The target is the phosphatase-like domain of a beta-lactamase hydrolase-like protein from an unclassified Oleiphilus: MDTKKLADNYVVSAQITVDDLDQIAAEGYELLVCNRPDDEAEGQTPFAEIEARAKELGLQVANLPFSGGQLKEEQVLEFASLMRQNLKTFAYCRTGNRCSIIWEESKKLS

The starting binder is a nanobody of 113 residues: DVQLVESGGGLVQPGGSLRLSCAASESISSIPLLAWYRQGPGEQRELVAVITGDGSALYADSVKGRFTISRDNAKNMVYLLMSNLRPEDTAVYYCNRLNARPWGQGTQVTVSS

Predicted structure:
């Protein structure tokens, strides 16, 4: 997995596979966030498959997909609310960049 | 699973105030995120306010400064105090755990111009 730690409880990643979720759960993550719309690339693992496996492993799952430049206020509000749970969080999109963007925007809602 | 029942809706004039109530079927003290949503005529349901277990709150920009979410863990209640109401606040209001299903019946708020 291609990951970057942005905060004690927030790690962002490039696209993951269903198999990656076993390691994510073993590392003690509690919340999985998807910021990538389905069907951006050929062979992209669908969110539904990731969600199903993550839930089997006991993770809370949030689907907050957006394309570049199209982040909506409601998505930022929902993301900020989820972060208030103080759960160990793993977020992914294509490269991790959108995960960083929504995180930076959410900090403005204090 | 906890059931949440909304009440307190009604008809109110612009500039008026209304307090919505949300009664839980069991303890909410361990529920970390409780929320109010609304759905206006022909619109998608939108998140309005969220309250944490420690009592801090987040609001949509459209209601910030006018609405106050609160929780009373001893009474298993969540409230939404709405003030300075506008016609665009007309909606069915729903209470739930953040991102949870199913939705209750909601409570209708109508702000007549």
């Amino acid at each position: 997995m291609d990951t970057k730690k942005l905060a004690d409880n927030y790690v962002v990643s490039a696209q993951i596979t269903v198999d990656d979720l076993d390691q994510i759960a073993a590392e003690g993550y509690e919340l999985l966030v998807c910021n990538r719309p389905d069907d951006e690339a050929e062979g992209q693992t669908p969110f539904a498959e990731i969600e199903a496996r993550a839930k089997e492993l006991g993770l809370q799952v949030a689907n907050l997909p957006f394309s570049g430049g199209q982040l909506k206020e409601e998505q930022v509000l929902e993301f900020a609310s989820l972060m208030r749970q103080n759960l160990k969080t793993f977020a992914y999109c294509r490269t991790g960049n959108r995960c960083s963007i929504i995180w930076e925007e959410s900090k403005k809602l204090s | 699973d906890v059931q949440l029942v909304e009440s307190g809706g009604g008809l109110v004039q612009p500039g008026g105030s209304l307090r919505l109530s949300c009664a839980a079927s069991e303890s909410i003290s361990s529920i970390p995120l409780l929320a109010w949503y609304r759905q206006g005529p022909g619109e998608q349901r939108e998140l309005v306010a969220v309250i944490t277990g420690d009592g801090s709150a987040l609001y949509a920009d459209s209601v910030k400064g006018r609405f106050t979410i609160s929780r009373d863990n001893a009474k298993n209640m969540v409230y939404l105090l709405m003030s300075n109401l506008r016609p665009e606040d007309t909606a069915v209001y729903y209470c739930n755990r953040l991102n949870a299903r199913p939705w209750g019946q909601g409570t209708q708020v109508t702000v007549s111009s």

The site centers on a helical stretch of the target, where charged E73, E74, E78 and R84 lie among nonpolar L77, A80 and L82 and polar S81 and Q85. The nanobody meets it with its three binding loops, CDR1 to CDR3, and part of its framework. Numbering is sequential along each chain and follows no antibody scheme. All structures and outcomes here are computed predictions, not measurements.

## Trial 1: L98->V

Binder L98, in CDR3, rests against target S81 and L82. If L98->V is made, the binder is predicted to bind far better, and this design becomes the running best.

V98 lies against target E78 and L82. Binder Y37 gains a hydrogen bond to target E78, and binder N99 reaches target A62 and the backbone of N63, although binder T52 leaves target R84. The shorter side chain probably lets its neighbors settle closer.

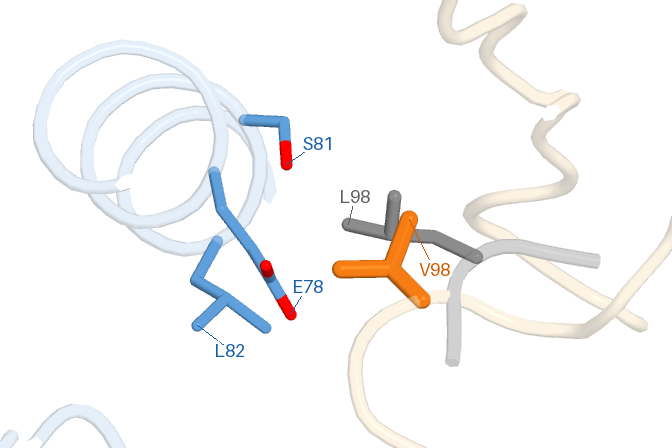
L98->V, with the old side chain in gray, the new one in orange, and target E78, S81 and L82 in blue. In every panel, a dashed line is a polar contact in that particular model; the text follows the consensus of the predictions, so the two can differ.

## Trial 2: L33->H and Y59->F

Binder L33, in CDR1, touches target S81, L82 and Q85, while Y59, in CDR2, only grazes target L77. The binder bearing L33->H and Y59->F is predicted to stick far worse than the running best.

No reliable complex emerges. Polar histidine may suit the patch around target L82 poorly, but the two effects cannot be separated.

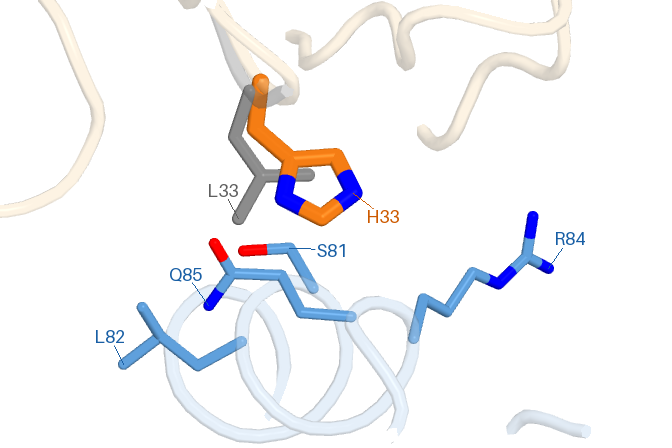
L33->H, overlaid on the earlier pose, with target S81, L82, R84 and Q85.

## Trial 3: L33->T and V50->R

This trial pairs L33->T, at the same patch, with V50->R in CDR2, where valine touches target S81. For predicted binding, the pair is very harmful.

The binder's placement becomes uncertain. Threonine offers less nonpolar surface than leucine, and arginine puts a long, charged chain where a small one sat; either could be responsible.

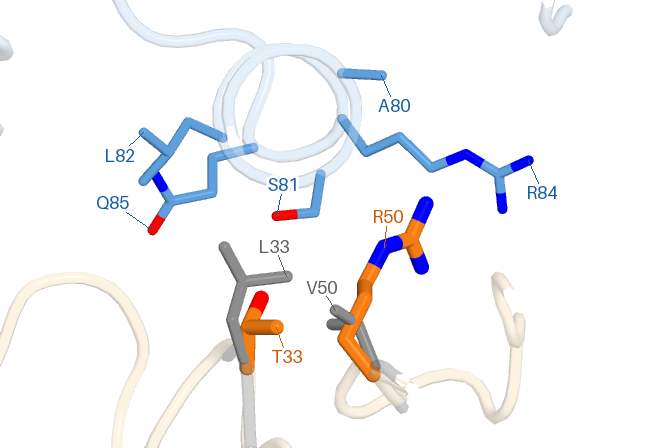
L33->T and V50->R, overlaid on the earlier pose, with target A80, S81, L82, R84 and Q85.

## Trial 4: V98->Y

Binder V98 sits against target E78 and L82. With V98->Y, the binder is expected to bind far worse.

There is no dependable structure to inspect. Since valine outperforms both leucine and tyrosine, space at this position is probably limited.

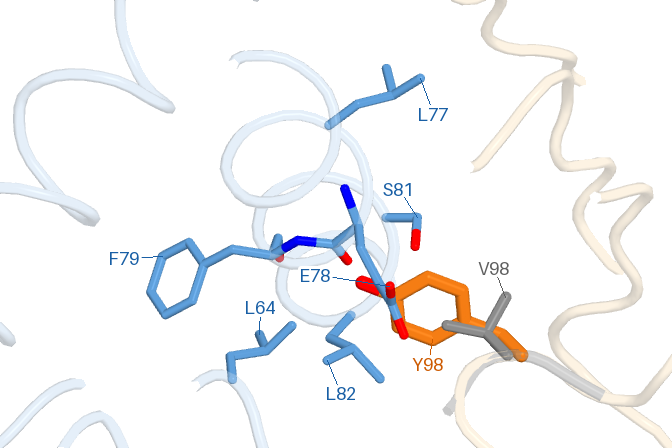
V98->Y, overlaid on the earlier pose, with target residues including L64, E78 and L82.

## Trial 5: L58->I and N99->T

Binder L58, in CDR2, contacts target L77, S81 and R84. In CDR3, N99 touches target A62 and hydrogen-bonds to target E78 and the backbone of N63. The binder bearing L58->I and N99->T is predicted to hold far more weakly than the running best.

I58 loses target L77, and T99 touches target L64 and E78 without the former hydrogen bonds. Binder S56 also loses its bond to target R84. Altered branching at 58 may disturb CDR2, though neither substitution is tested alone.

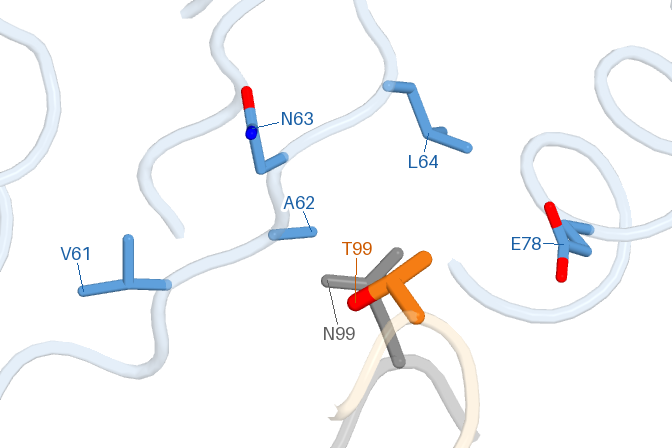
N99->T with target V61, A62, N63, L64 and E78.

## Trial 6: L33->T

L33->T now stands alone, replacing the leucine that meets target S81, L82 and Q85. For modelled binding, it is strongly detrimental.

No clear binding arrangement is found. This substitution would suffice to explain trial 3, which therefore says little about arginine at 50. Binder position 33 appears to prefer a wholly nonpolar side chain.

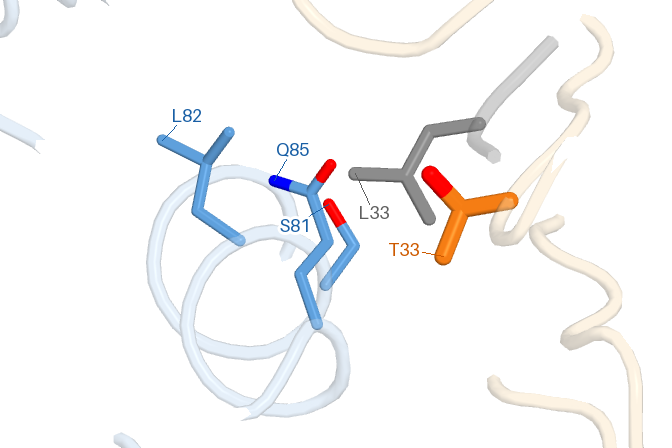
L33->T with target S81, L82 and Q85.

## Trial 7: I31->L and L33->P

In CDR1, I31 has no consistent contact with the target, whereas L33 covers target S81, L82 and Q85. If I31->L and L33->P are made, predicted binding improves, and both enter the running best.

P33 keeps leucine's partners, and L31 still makes no lasting contact. Binder P32 shifts from target Q85 to Q60, while framework L47 gains a backbone hydrogen bond to target E74. That glutamate also ceases to lie near the like charge of binder E46. Proline may stiffen the loop in a useful shape, although L31 could contribute.

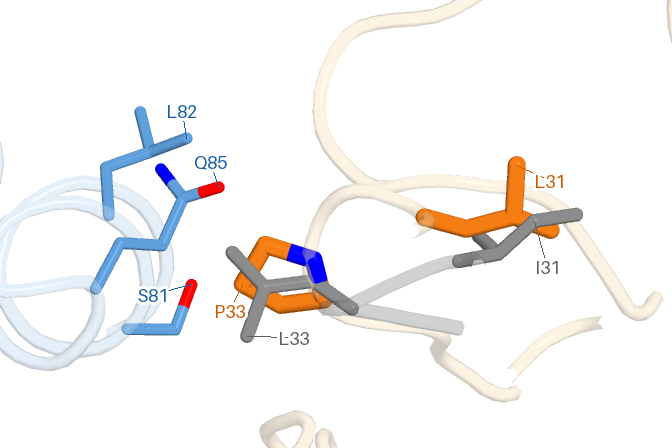
L33->P and I31->L with target S81, L82 and Q85.

## Trial 8: L58->S and N99->Y

Binder L58 now lies against target A80, S81 and R84, and binder N99 links target E78 to the strand carrying A62 and N63. The binder bearing L58->S and N99->Y is computed to stick far worse than the running best.

Its contacts cannot be assigned with confidence. Serine gives up nonpolar bulk and tyrosine adds a rigid ring, so lost packing and crowding are both plausible.

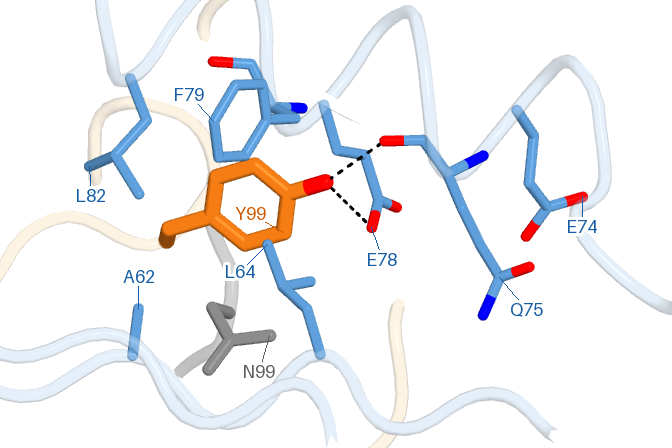
N99->Y with target residues including A62, L64, E78 and L82.

## Trial 9: V98->L and N99->S

Binder V98 touches target E78 and L82, and its neighbor N99 bonds to target N63 and E78. V98->L with N99->S does great harm to predicted binding.

No convincing pose results. The return to leucine reverses the gain of trial 1 and is a likely cause, though serine may add to the loss.

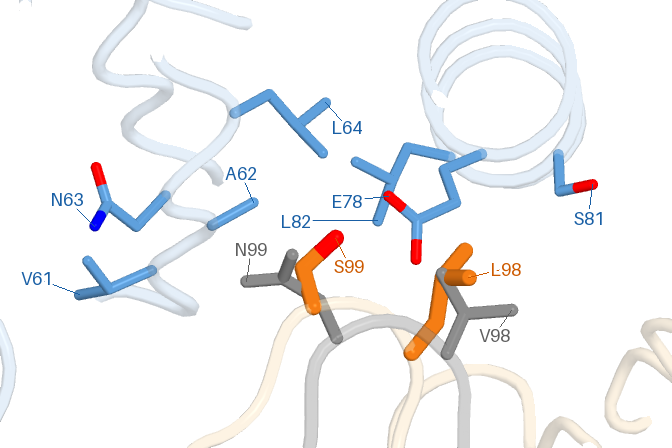
V98->L and N99->S with target residues including N63, E78, S81 and L82.

## Trial 10: T52->M

Binder T52, in CDR2, contacts target S81 and R84. If T52->M is made, the binder is expected to bind about equally well, so threonine stays.

M52 keeps both partners, but binder P33 loses target L82 and binder S56 loses its hydrogen bond to target R84. There seems to be room for a longer neutral chain, with no net reward.

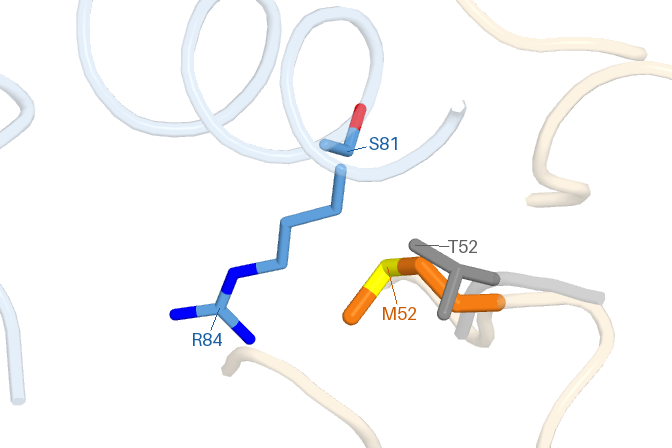
T52->M with target S81 and R84.

## Trial 11: V50->F and Y59->D

Binder V50 meets target S81, and binder Y59 brushes target L77. The binder bearing V50->F and Y59->D is predicted to attach far less well than the running best.

The complex is too uncertain to read. Phenylalanine may be too bulky against the helix, or aspartate may be unwelcome near the target's glutamates.

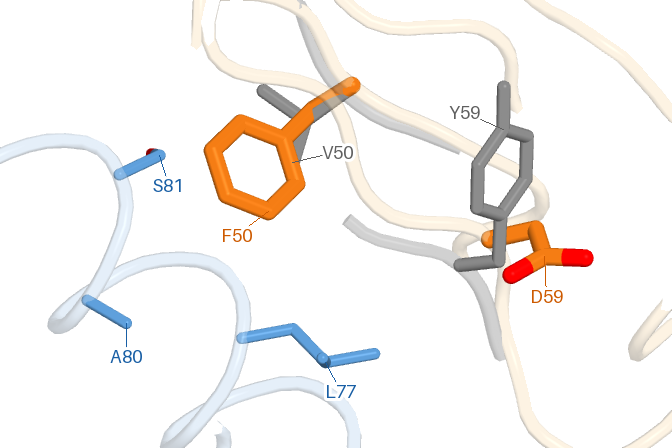
V50->F and Y59->D, overlaid on the earlier pose, with target L77, A80 and S81.

## Trial 12: S56->N and L58->Y

In CDR2, S56 hydrogen-bonds to target R84, and L58 rests on target A80, S81 and R84. For computed binding, S56->N with L58->Y is very damaging.

The binder finds no well-defined position. Every design that replaces L58 has fared much worse, which suggests that leucine's shape matters, but each also carries a second substitution.

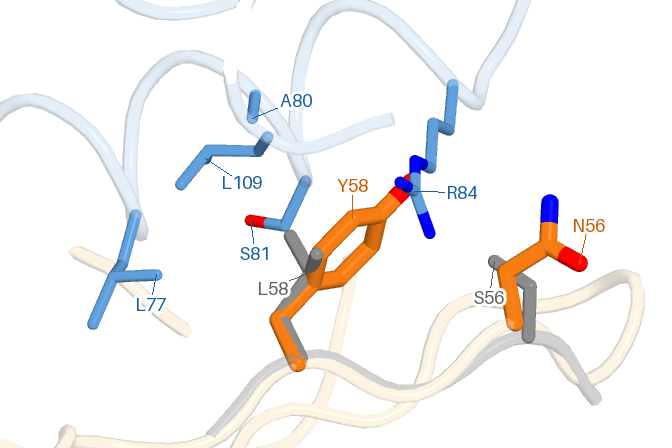
S56->N and L58->Y, overlaid on the earlier pose, with target L77, A80, S81, R84 and L109.

## Trial 13: N99->R

Binder N99 touches target A62 and bonds to target E78 and the N63 backbone. With N99->R, predicted binding is about the same, and the running best is unchanged.

R99 keeps the backbone bond, touches target L64 and forms a salt bridge with target E78. Meanwhile, binder T52 and D61 lose packing against target R84 and E73, respectively. These losses, or the cost of stripping water from charged groups, may offset the salt bridge.

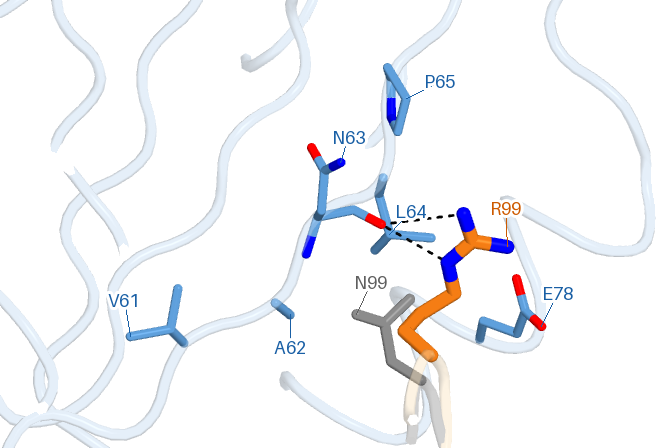
N99->R with target residues including A62, N63, L64 and E78.

## Trial 14: P33->F

Binder P33 nestles against target S81, L82 and Q85. The binder bearing P33->F is expected to stick far worse than the running best.

No trustworthy pose is obtained. Nonpolar character alone is apparently insufficient: the aromatic ring may crowd the helix, and the loop loses proline's constraint.

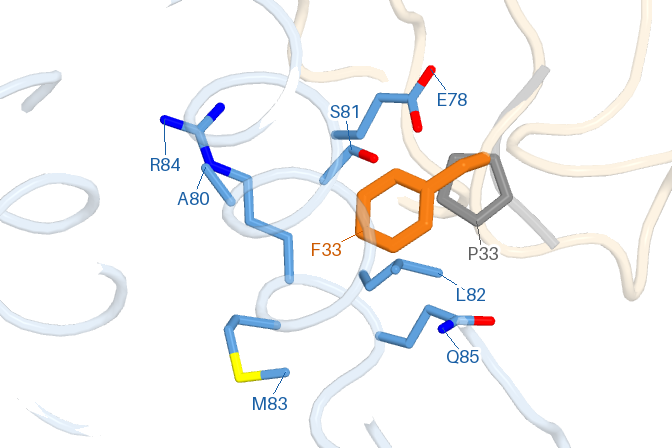
P33->F, overlaid on the earlier pose, with target residues including S81, L82 and Q85.

## Trial 15: S56->T and N99->T

Binder S56 bonds to target R84, and binder N99 to target N63 and E78. For predicted binding, S56->T with N99->T is of little consequence, and the pair is not kept.

T56 leans on target R84 and T99 on target A62 and L64, both without the earlier hydrogen bonds. Packing may make up for those bonds. Tolerance of T99 here points toward L58->I as the difficulty in trial 5, although the surrounding sequence differs.

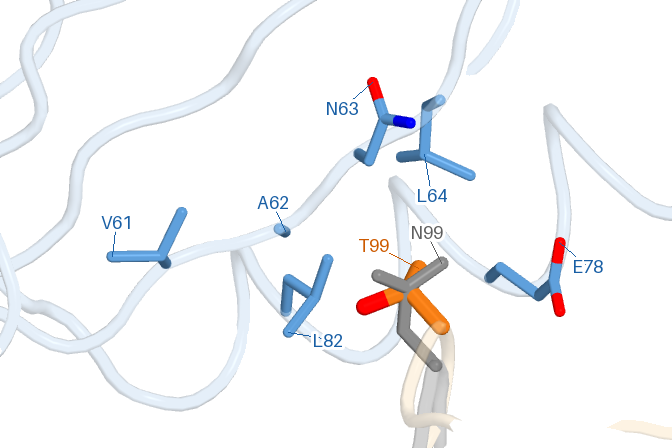
N99->T with target residues including A62, N63, L64 and E78.

## Trial 16: T52->D and N99->Q

Binder T52 touches target S81 and R84, while binder N99 spans target A62, N63 and E78. If T52->D and N99->Q are made, the binder is predicted to bind about as well, and neither is carried forward.

Q99 preserves asparagine's hydrogen bonds, consistent with their shared amide group. D52 touches target R84 without forming a salt bridge, and binder S56 loses its bond to that arginine. Placing opposite charges together does not guarantee a gain.

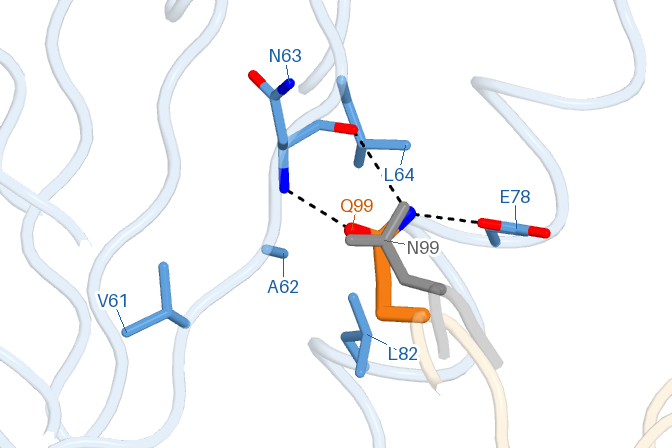
N99->Q with target residues including A62, N63 and E78.

## Trial 17: T52->K

T52->K replaces the same threonine beside target S81 and R84. The binder bearing it is modelled as sticking far worse than the running best.

No settled arrangement emerges. Because methionine is tolerated, length is an unlikely explanation; repulsion between lysine and target R84 fits better.

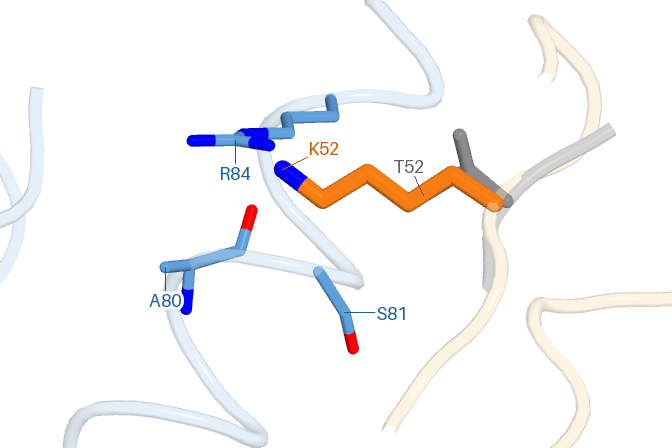
T52->K with target A80, S81 and R84.

## Trial 18: V50->I and S56->T

Binder V50 touches target S81, and binder S56 bonds to target R84. For predicted binding, V50->I with S56->T is beneficial, and both join the running best.

I50 reaches target L77 and E78 as well as S81. T56 both bonds to and lies against target R84, which gains a salt bridge with binder D54. Binder L58 trades target A80 and R84 for L77. Each substitution adds one carbon while preserving chemical character, probably filling small gaps, but their shares of the gain are unknown.

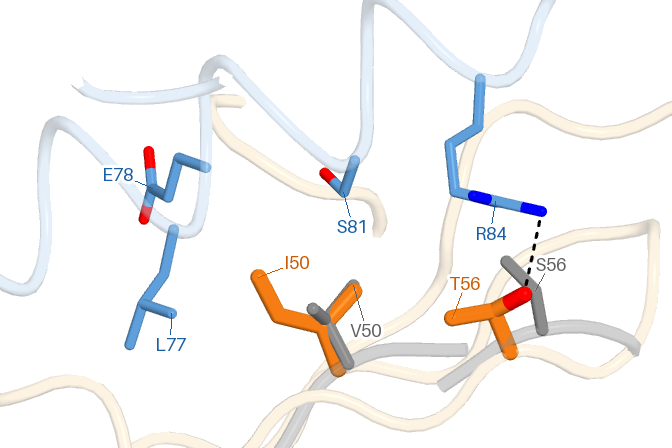
V50->I and S56->T with target L77, E78, S81 and R84.

## Trial 19: P33->A and N99->S

Binder P33 contacts target S81, L82 and Q85, and binder N99 bonds to target N63 and E78. If P33->A and N99->S are made, the binder is expected to bind far worse.

A33 only skims target S81 and Q85, and binder P32 leaves target Q60. S99 still bonds to target E78 and, backbone to backbone, to N63. Loosened CDR1 packing thus seems the likelier cause, though it is not isolated.

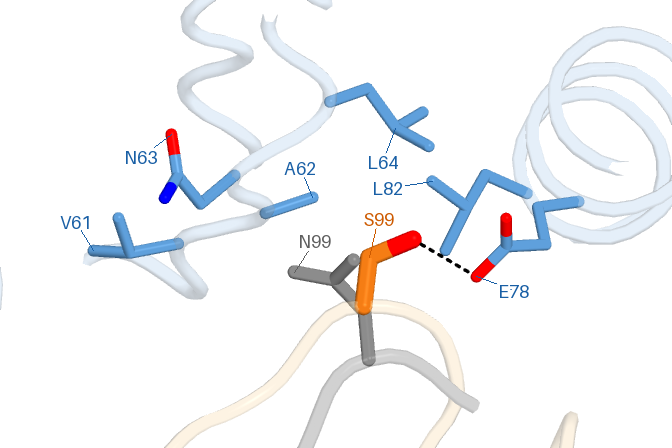
N99->S with target residues including A62, N63, L64 and E78.

## The resulting design

The overall best comes from trial 18. It carries I31->L, L33->P, V50->I, S56->T and L98->V, has a confidently modelled interface, and is predicted to bind far better than the starting nanobody.

Its sequence is: DVQLVESGGGLVQPGGSLRLSCAASESISSLPPLAWYRQGPGEQRELVAIITGDGTALYADSVKGRFTISRDNAKNMVYLLMSNLRPEDTAVYYCNRVNARPWGQGTQVTVSS

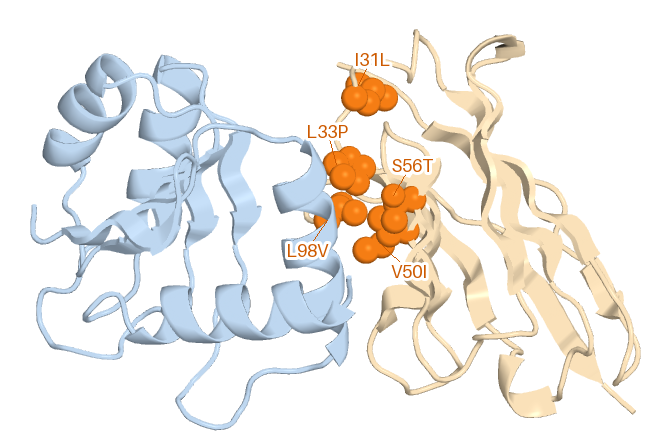
The final complex, with the target in pale blue, the binder in pale orange, and side chains that differ from the start as orange spheres.

## What the target wants

The predictions favor closely fitted aliphatic side chains along the target helix. Binder V98 and P33 cover target L82, while binder I50 and L58 cover target L77 and S81. The evidence is clearest for valine at 98, whose benefit appears on its own.

Around this core, the predictions favor polar partners. Binder Y37 and N99 hydrogen-bond to target E78, binder D54 and T56 engage target R84, and binder R101 forms a salt bridge with target E51. Framework L47 and D61 add backbone hydrogen bonds with target E74 and E73. Binder position 99 is fairly permissive, accepting arginine alone and glutamine or threonine in certain pairs, and position 52 accepts a neutral or acidic side chain.

The predictions argue against aromatic rings at binder positions 33 and 98, threonine at 33, and a positive charge at 52. Less certainly, because the evidence comes from paired substitutions, they also favor keeping leucine at 58, avoiding alanine at 33, and going no larger than isoleucine at 50.